Q: The target is the META domain from Chryseobacterium: MIYLCFCLCIGCASVNGTEQHIHRQWMLVSYKDFPKEDLMNSKAEINLTKISDAGKIAGTAFMGCNRMFFNAEIKSKKRIEISGLGSTLMACEKMELESQFSKDFEKMKNFVIEGHFLTLYDEKGNKIKFVAADWD

The starting design is an 85-residue minibinder: QEYEEFEAPFSGEKLNEIYELLAKIAKKLKEEGIKNLYIRIRPEEGEKPKYYLLYKNGKLLLKKEKEEDVSFEEIVEALKEFLKQ

A model of the two together, with the target as the first chain:
Amino acid sequence: MIYLCFCLCIGCASVNGTEQHIHRQWMLVSYKDFPKEDLMNSKAEINLTKISDAGKIAGTAFMGCNRMFFNAEIKSKKRIEISGLGSTLMACEKMELESQFSKDFEKMKNFVIEGHFLTLYDEKGNKIKFVAADWD
Amino acid sequence: QEYEEFEAPFSGEKLNEIYELLAKIAKKLKEEGIKNLYIRIRPEEGEKPKYYLLYKNGKLLLKKEKEEDVSFEEIVEALKEFLKQ
């Protein structure tokens, strides 16, 4: 009985690739009606790999032009709080993706990780979907 | 130089308003055939410059003087004033 408990704990620790592992670089693959090719060509991404001293995610985003910065906190297995979104101030030829993202991103309240996909949801069920940059 | 690219603490509609103003200025400069431009912006007459516009190679970047606080209203007013010229 005691050895079964230790084996289960060790098993959970050894299966990190299948757990909800949010602290990765995530490439944008589905968002509103943007063509997937445009998302891929802009190399749109969020980066959730860095943890601040306060234990929050020190996040970055790039949607084709400006560097964006934010804080994120994992509130539960399915809840995320995104706050403090800020940006550099540059104008580029293509700004629509970045403009839309800046309106929607802090509204995302829930997340689901399914394999190498991360999906963020707002309270209305609107989605932003990513794939892990390190998926082979 | 005392100027730096900075993290503007704006998002949503505020950020998009600034983006739109910057895009209009960049379009105007491109249509006028300007290749490089560096502009110091004073928030008010008689004050030292606080913001700087750098236009180079079709890209327009807003910088601020180091150690200065960021004001959404100041930036919007300054960019609108530039567009009137």

How does it sit on the target?

A: Every structure and outcome here is a computed prediction, untested by experiment. The binder gathers around the target's Leu89–Ala91 strand and its flanking loops. In binder strand 3, Leu60 and Leu62 form backbone hydrogen bonds with target Ala91 and Leu89. Binder Phe6 and Ala8, in an early loop, and Ile18 and Leu22, in helix 1, surround target Leu89. That helix also carries polar contacts through Asn16, Tyr19 and Lys30. Each variant is compared with the baseline, the best design so far.

Q: What happens with E5V in the loop, G12S in helix 1 and L60I in strand 3?

A: The combination is strongly disfavored by the calculation. In the baseline, binder Glu5 forms a salt bridge with target Arg67, while Gly12 and Leu60 make backbone hydrogen bonds to target Ser102 and Ala91. The variant has no reliable placement, so its contacts cannot show which substitution is responsible.

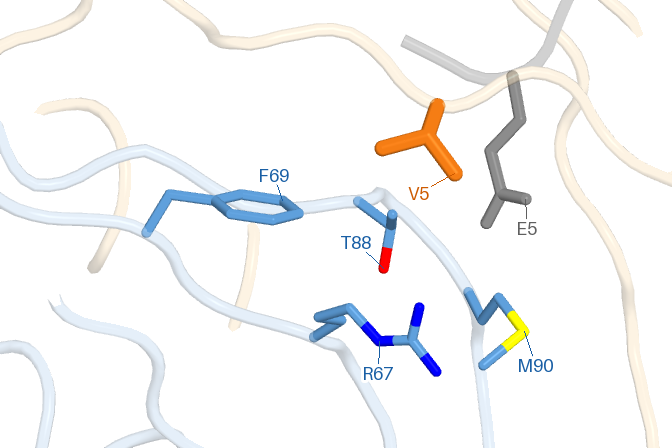
E5V near target Arg67, Phe69, Thr88 and Met90, with the old side chain gray, the new one orange and target residues blue. Each close-up shows one of several predicted models, with close polar atoms joined by dashes; the text counts only contacts that most of the models share.

Q: What about Y19K, in helix 1?

A: It is computed to be favorable and becomes the baseline. Like the tyrosine, Lys19 rests against target Asn66 and Met95 and hydrogen-bonds to Ser87, but the hydrogen bond to target Glu98 becomes a salt bridge. Binder Leu15 also gains contact with target Gly86. Lysine probably suits the site because its long chain preserves the packing while bringing a positive charge to the carboxylate.

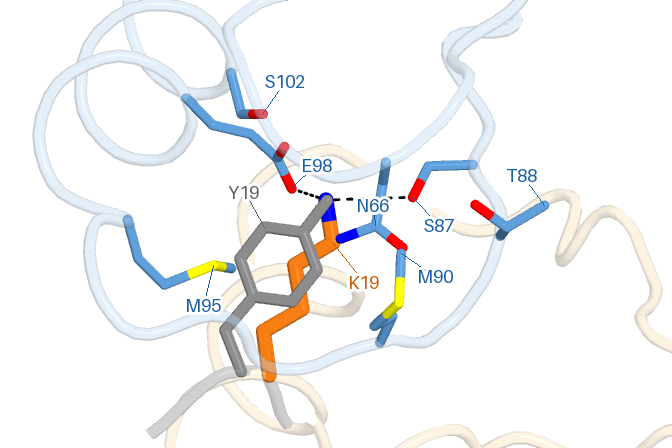
Y19K among target residues including Asn66, Ser87, Met95 and Glu98.

Q: And L61Y, in strand 3?

A: It is computed to be about neutral, so the baseline keeps Leu61. Both side chains lie against target Met90, which suggests that an aliphatic group and an aromatic ring cover the methionine similarly well.

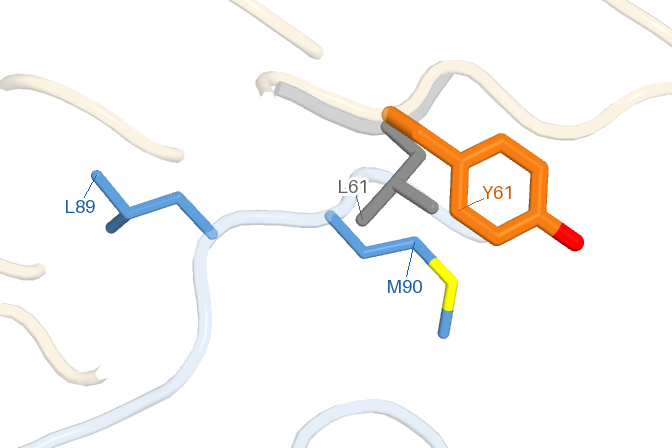
L61Y beside target Leu89 and Met90.

Q: How does L22I, in helix 1, fare?

A: The calculation strongly disfavors it. Binder Leu22 nestles against target Leu89 and Met90, whereas the isoleucine variant cannot be placed with confidence. The two residues are equal in size and both hydrophobic, so shape is the likely issue: isoleucine branches closer to the backbone.

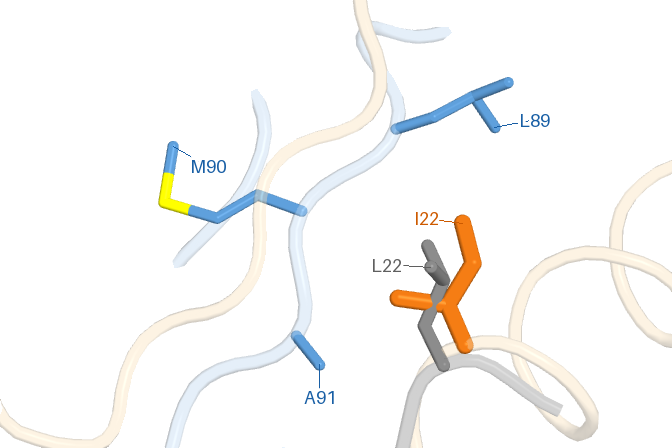
L22I near target Leu89, Met90 and Ala91.

Q: What does F6I do in the early loop?

A: It is favored by the calculation and is carried forward. Phenylalanine and isoleucine both touch target Leu89, so the contacts do not explain the gain. The smaller aliphatic side chain may simply fit better against that leucine.

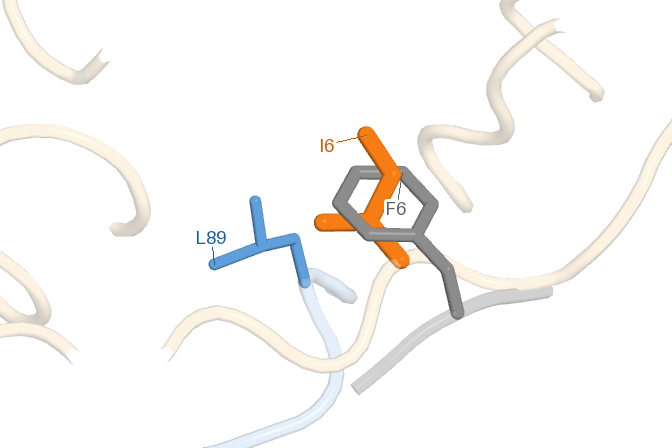
F6I beside target Leu89.

Q: What comes of K59W, in strand 3?

A: It is computed to be highly unfavorable. In the current baseline, Lys59 lies along target Met90 and Cys92; with tryptophan, no dependable arrangement of the complex emerges. A broad, rigid ring may not fit where a slender, flexible chain does.

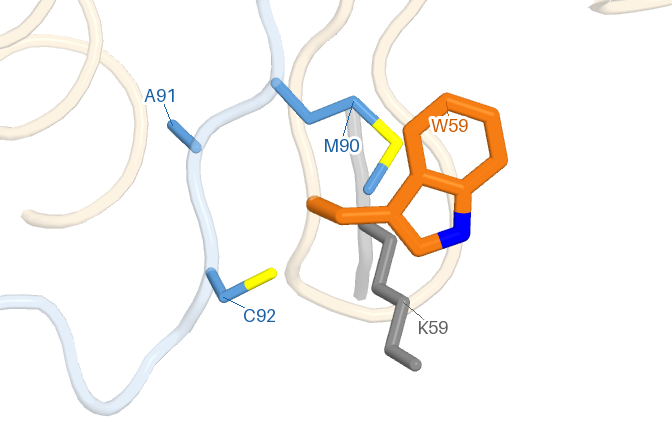
K59W near target Met90, Ala91 and Cys92.

Q: Back in helix 1, what about L22M?

A: This is strongly disfavored, and Leu22 stays. Methionine still reaches target Leu89 and Met90, but binder Asn16 loses its hydrogen bond to the backbone of target Ser99, and binder Lys19 loses contact with target Asn66. The longer side chain may shift how the helix sits. Together with L22I, this suggests that the position needs leucine's particular shape.

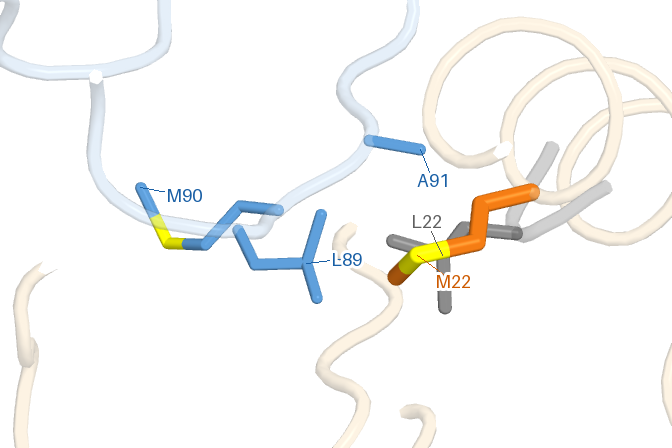
L22M with target Leu89, Met90 and Ala91.

Q: How do P9Q in the loop, A26L in helix 1 and L61Y in strand 3 do together?

A: The combination is computed to be favorable, and all three enter the baseline. Pro9 only grazes target Leu85 and Gly86, whereas Gln9 contacts target Gly84 and hydrogen-bonds to its backbone. Ala26 has no consistent partner, whereas the larger Leu26 reaches target Ala91 and Cys92, extending the nonpolar contact. Tyr61 keeps the contact with target Met90. Since L61Y alone is neutral on an earlier baseline, the gain plausibly involves the other substitutions, but neither is isolated.

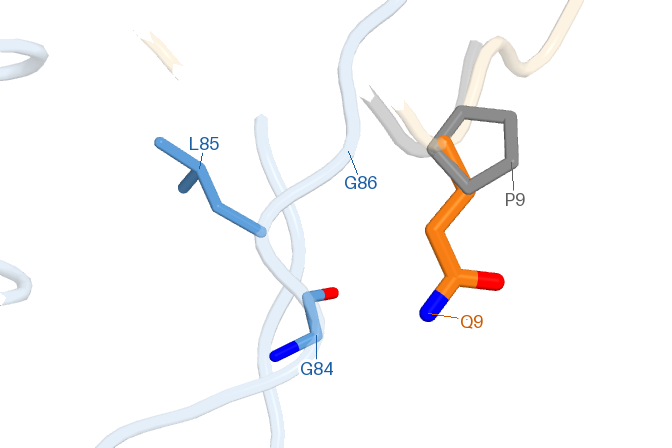
P9Q beside target Gly84, Leu85 and Gly86.

Q: What if that loop position then takes Q9E?

A: The calculation finds little difference, and Gln9 stays. Glutamate still touches target Gly84 but loses the hydrogen bond to its backbone, as might be expected without an amide to donate one. That bond therefore seems to contribute little.

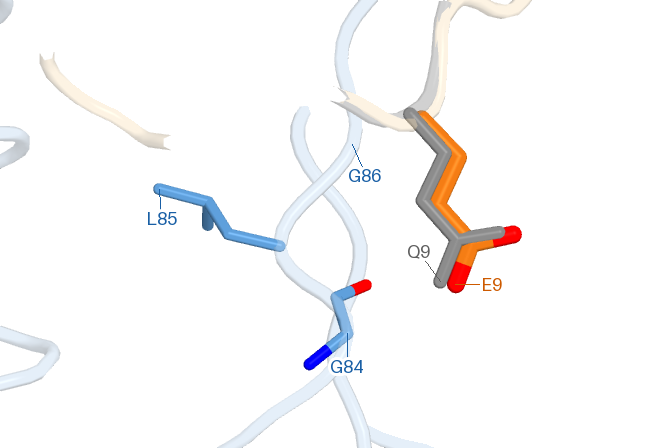
Q9E beside target Gly84, Leu85 and Gly86.

Q: And F10P, next along the loop?

A: It is computed to be very unfavorable. Either residue only brushes target Leu85, and the changes appear elsewhere. Binder Gln9 gains contact with target Gly86, but binder Leu15 parts from target Leu85 and Ser87, and binder Asn16 loses its bond to the backbone of target Ser99. Proline's restricted backbone, or the loss of the aromatic ring, may reshape the loop and displace the start of helix 1.

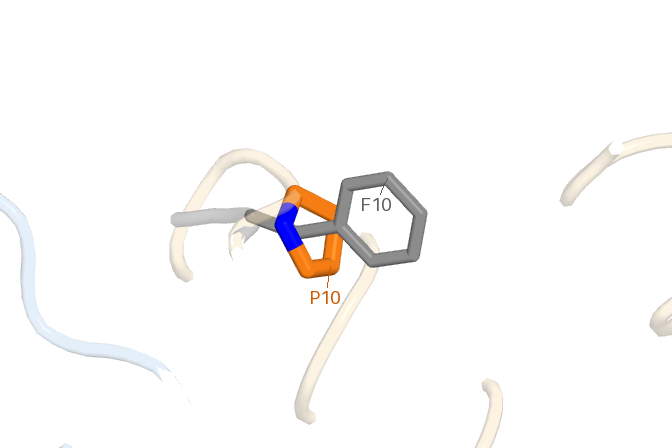
F10P, with no target residue close enough to be drawn.

Q: What is the result of K30F, in helix 1?

A: It is heavily disfavored by the calculation. Binder Lys30 forms a salt bridge with target Glu93, and the phenylalanine variant has no trustworthy placement. A nonpolar ring cannot replace that charge pairing, which is a plausible reason for the loss.

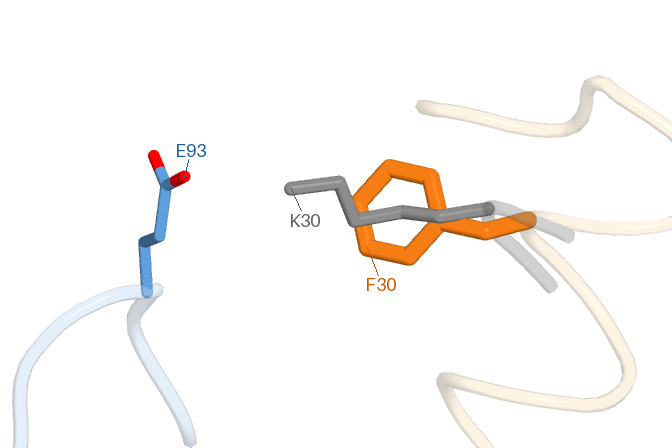
K30F near target Glu93, with the variant laid onto the earlier design's pose.

Q: What about L54I in strand 2, with L60T and Y61I in strand 3?

A: Together they are computed to be strongly unfavorable. In the baseline, Leu54 has no lasting contact with the target, Leu60 pairs with the backbone of target Ala91, and Tyr61 covers target Met90. The variant's position is uncertain. All three new side chains branch near the backbone and might alter how the strands pack, but none can be blamed individually.

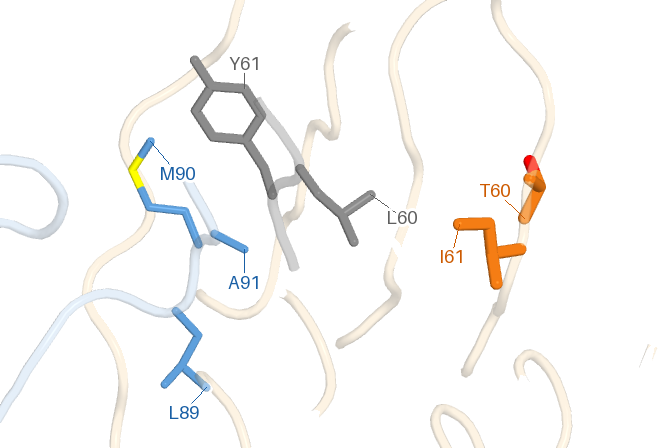
L60T and Y61I near target Leu89, Met90 and Ala91, with the variant laid onto the earlier design's pose.

Q: And Q9I in the loop, combined with Y61L and L62E in strand 3?

A: The calculation strongly disfavors this set, and gives no reliable complex. In the baseline these positions contact target Gly84, Met90 and Leu89, respectively. Earlier variants tolerate leucine at binder position 61 and the loss of the Gln9 hydrogen bond. That makes L62E, a charge introduced beside hydrophobic target Leu89, a reasonable suspect, though it is not isolated.

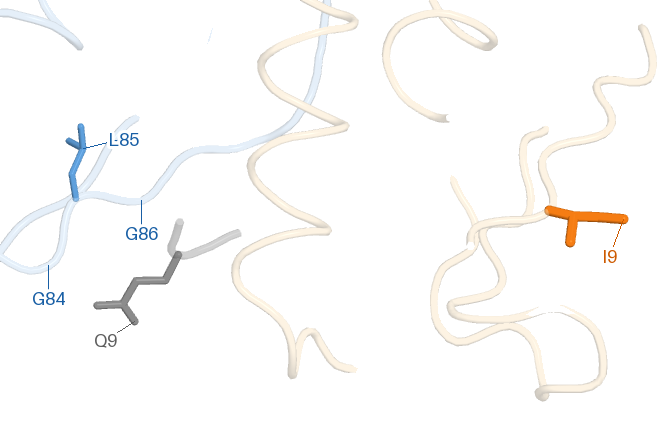
Q9I near target Gly84, Leu85 and Gly86, with the variant laid onto the earlier design's pose.

Q: How does E5V do on its own?

A: It is computed to be unfavorable. In this baseline, Glu5 touches target Thr88 and no longer pairs with target Arg67. Valine contacts both Thr88 and Leu89. Binder Ile6 gains a backbone hydrogen bond with target Leu89, and binder Gln9 and Asn16 pick up target Gly86 and Lys103, while binder Lys59 loses target Met90. These changes do not clearly explain the result, and they show that added contacts need not improve a design.

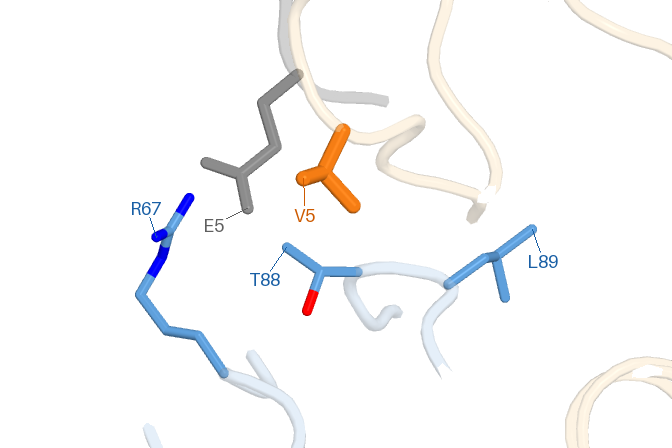
E5V near target Arg67, Thr88 and Leu89.

Q: What does K19T do in helix 1?

A: It is disfavored by the calculation. Threonine keeps the contact with target Met95 but gives up the packing against Asn66, the hydrogen bond to Ser87 and the salt bridge with Glu98. Binder Gln9 also stops packing against target Gly84. Threonine is probably too short to span a site that both tyrosine and lysine reach across.

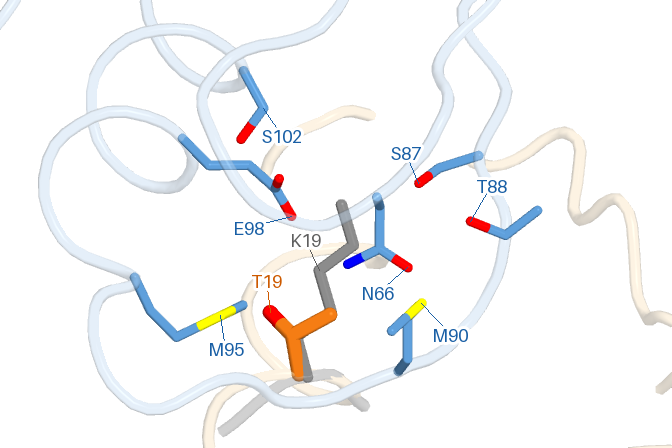
K19T among target residues including Asn66, Ser87, Met95 and Glu98.

Q: What about L62S, in strand 3?

A: It is computed to be highly unfavorable. Binder Leu62 both packs against target Leu89 and pairs with its backbone, whereas Ser62 holds no consistent contact. Binder Asn16, Lys19 and Leu22 also lose packing against target Ser99, Asn66 and Met90, respectively. Serine has the same backbone groups, so the leucine side chain seems to hold the strand where those groups can pair.

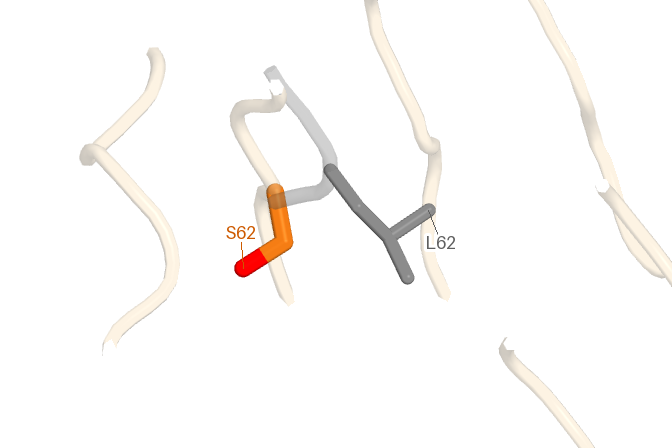
L62S, with the old binder laid onto the new pose and no target residue close enough to be drawn.

Q: And L26K, in helix 1?

A: The calculation strongly disfavors it. Binder Leu26 sits against target Ala91 and Cys92, and the lysine variant cannot be positioned reliably. This small nonpolar patch probably accommodates a charged group poorly, even with target Glu93 nearby.

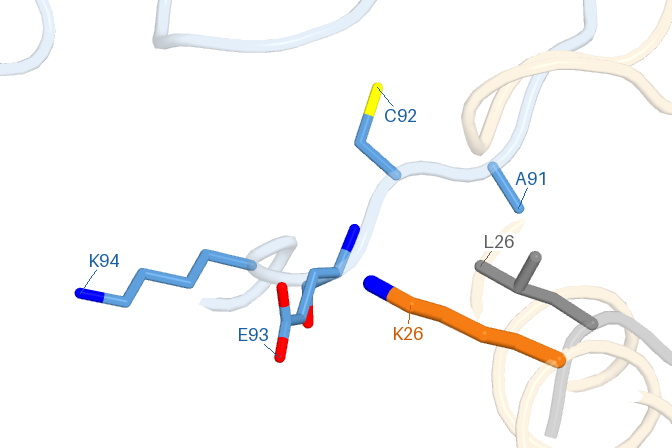
L26K near target Ala91, Cys92, Glu93 and Lys94, with the variant laid onto the earlier design's pose.

Q: Which design comes out best overall?

A: The one carrying F6I, P9Q, Y19K, A26L and L61Y. It is strongly favored over the start, and its interface is predicted with confidence. Its sequence is: QEYEEIEAQFSGEKLNEIKELLAKILKKLKEEGIKNLYIRIRPEEGEKPKYYLLYKNGKLYLKKEKEEDVSFEEIVEALKEFLKQ

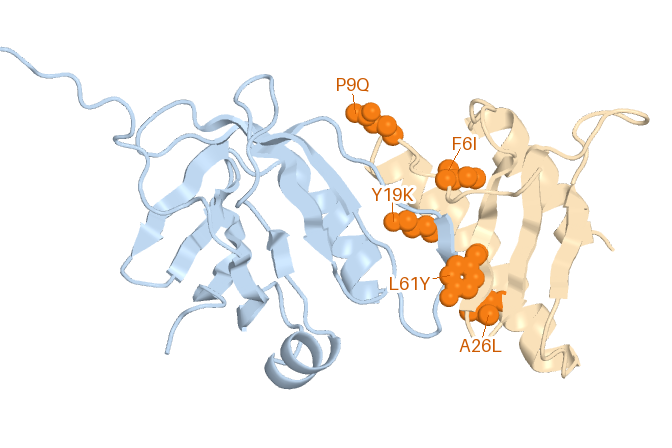
The whole final complex, with the target pale blue, the binder pale orange and the side chains that differ from the start as orange spheres.

Q: What does this target want from a binder?

A: The predictions favor backbone pairing surrounded by well-fitted hydrophobic side chains. Binder Ala8, Leu60 and Leu62 hydrogen-bond to the backbone of target Ser87, Ala91 and Leu89. Binder Ile6, Ile18, Leu22 and Leu62 enclose target Leu89, with isoleucine preferred to phenylalanine at position 6 and leucine preferred at 22 and 62. Binder Leu26 extends the nonpolar contact to target Ala91 and Cys92, while position 61 accepts leucine or tyrosine against target Met90.

Around that core, they favor long, positively charged side chains at binder positions 19 and 30, facing target Glu98 and Glu93. The best design also keeps the hydrogen bonds from binder Asn16 to target Ser99, and position 9 accepts glutamine or glutamate.

In the binder, the predictions argue against isoleucine or methionine at 22, lysine at 26, a small polar residue at 19 or 62, a bulky aromatic at 30 or 59, proline at 10 and valine at 5.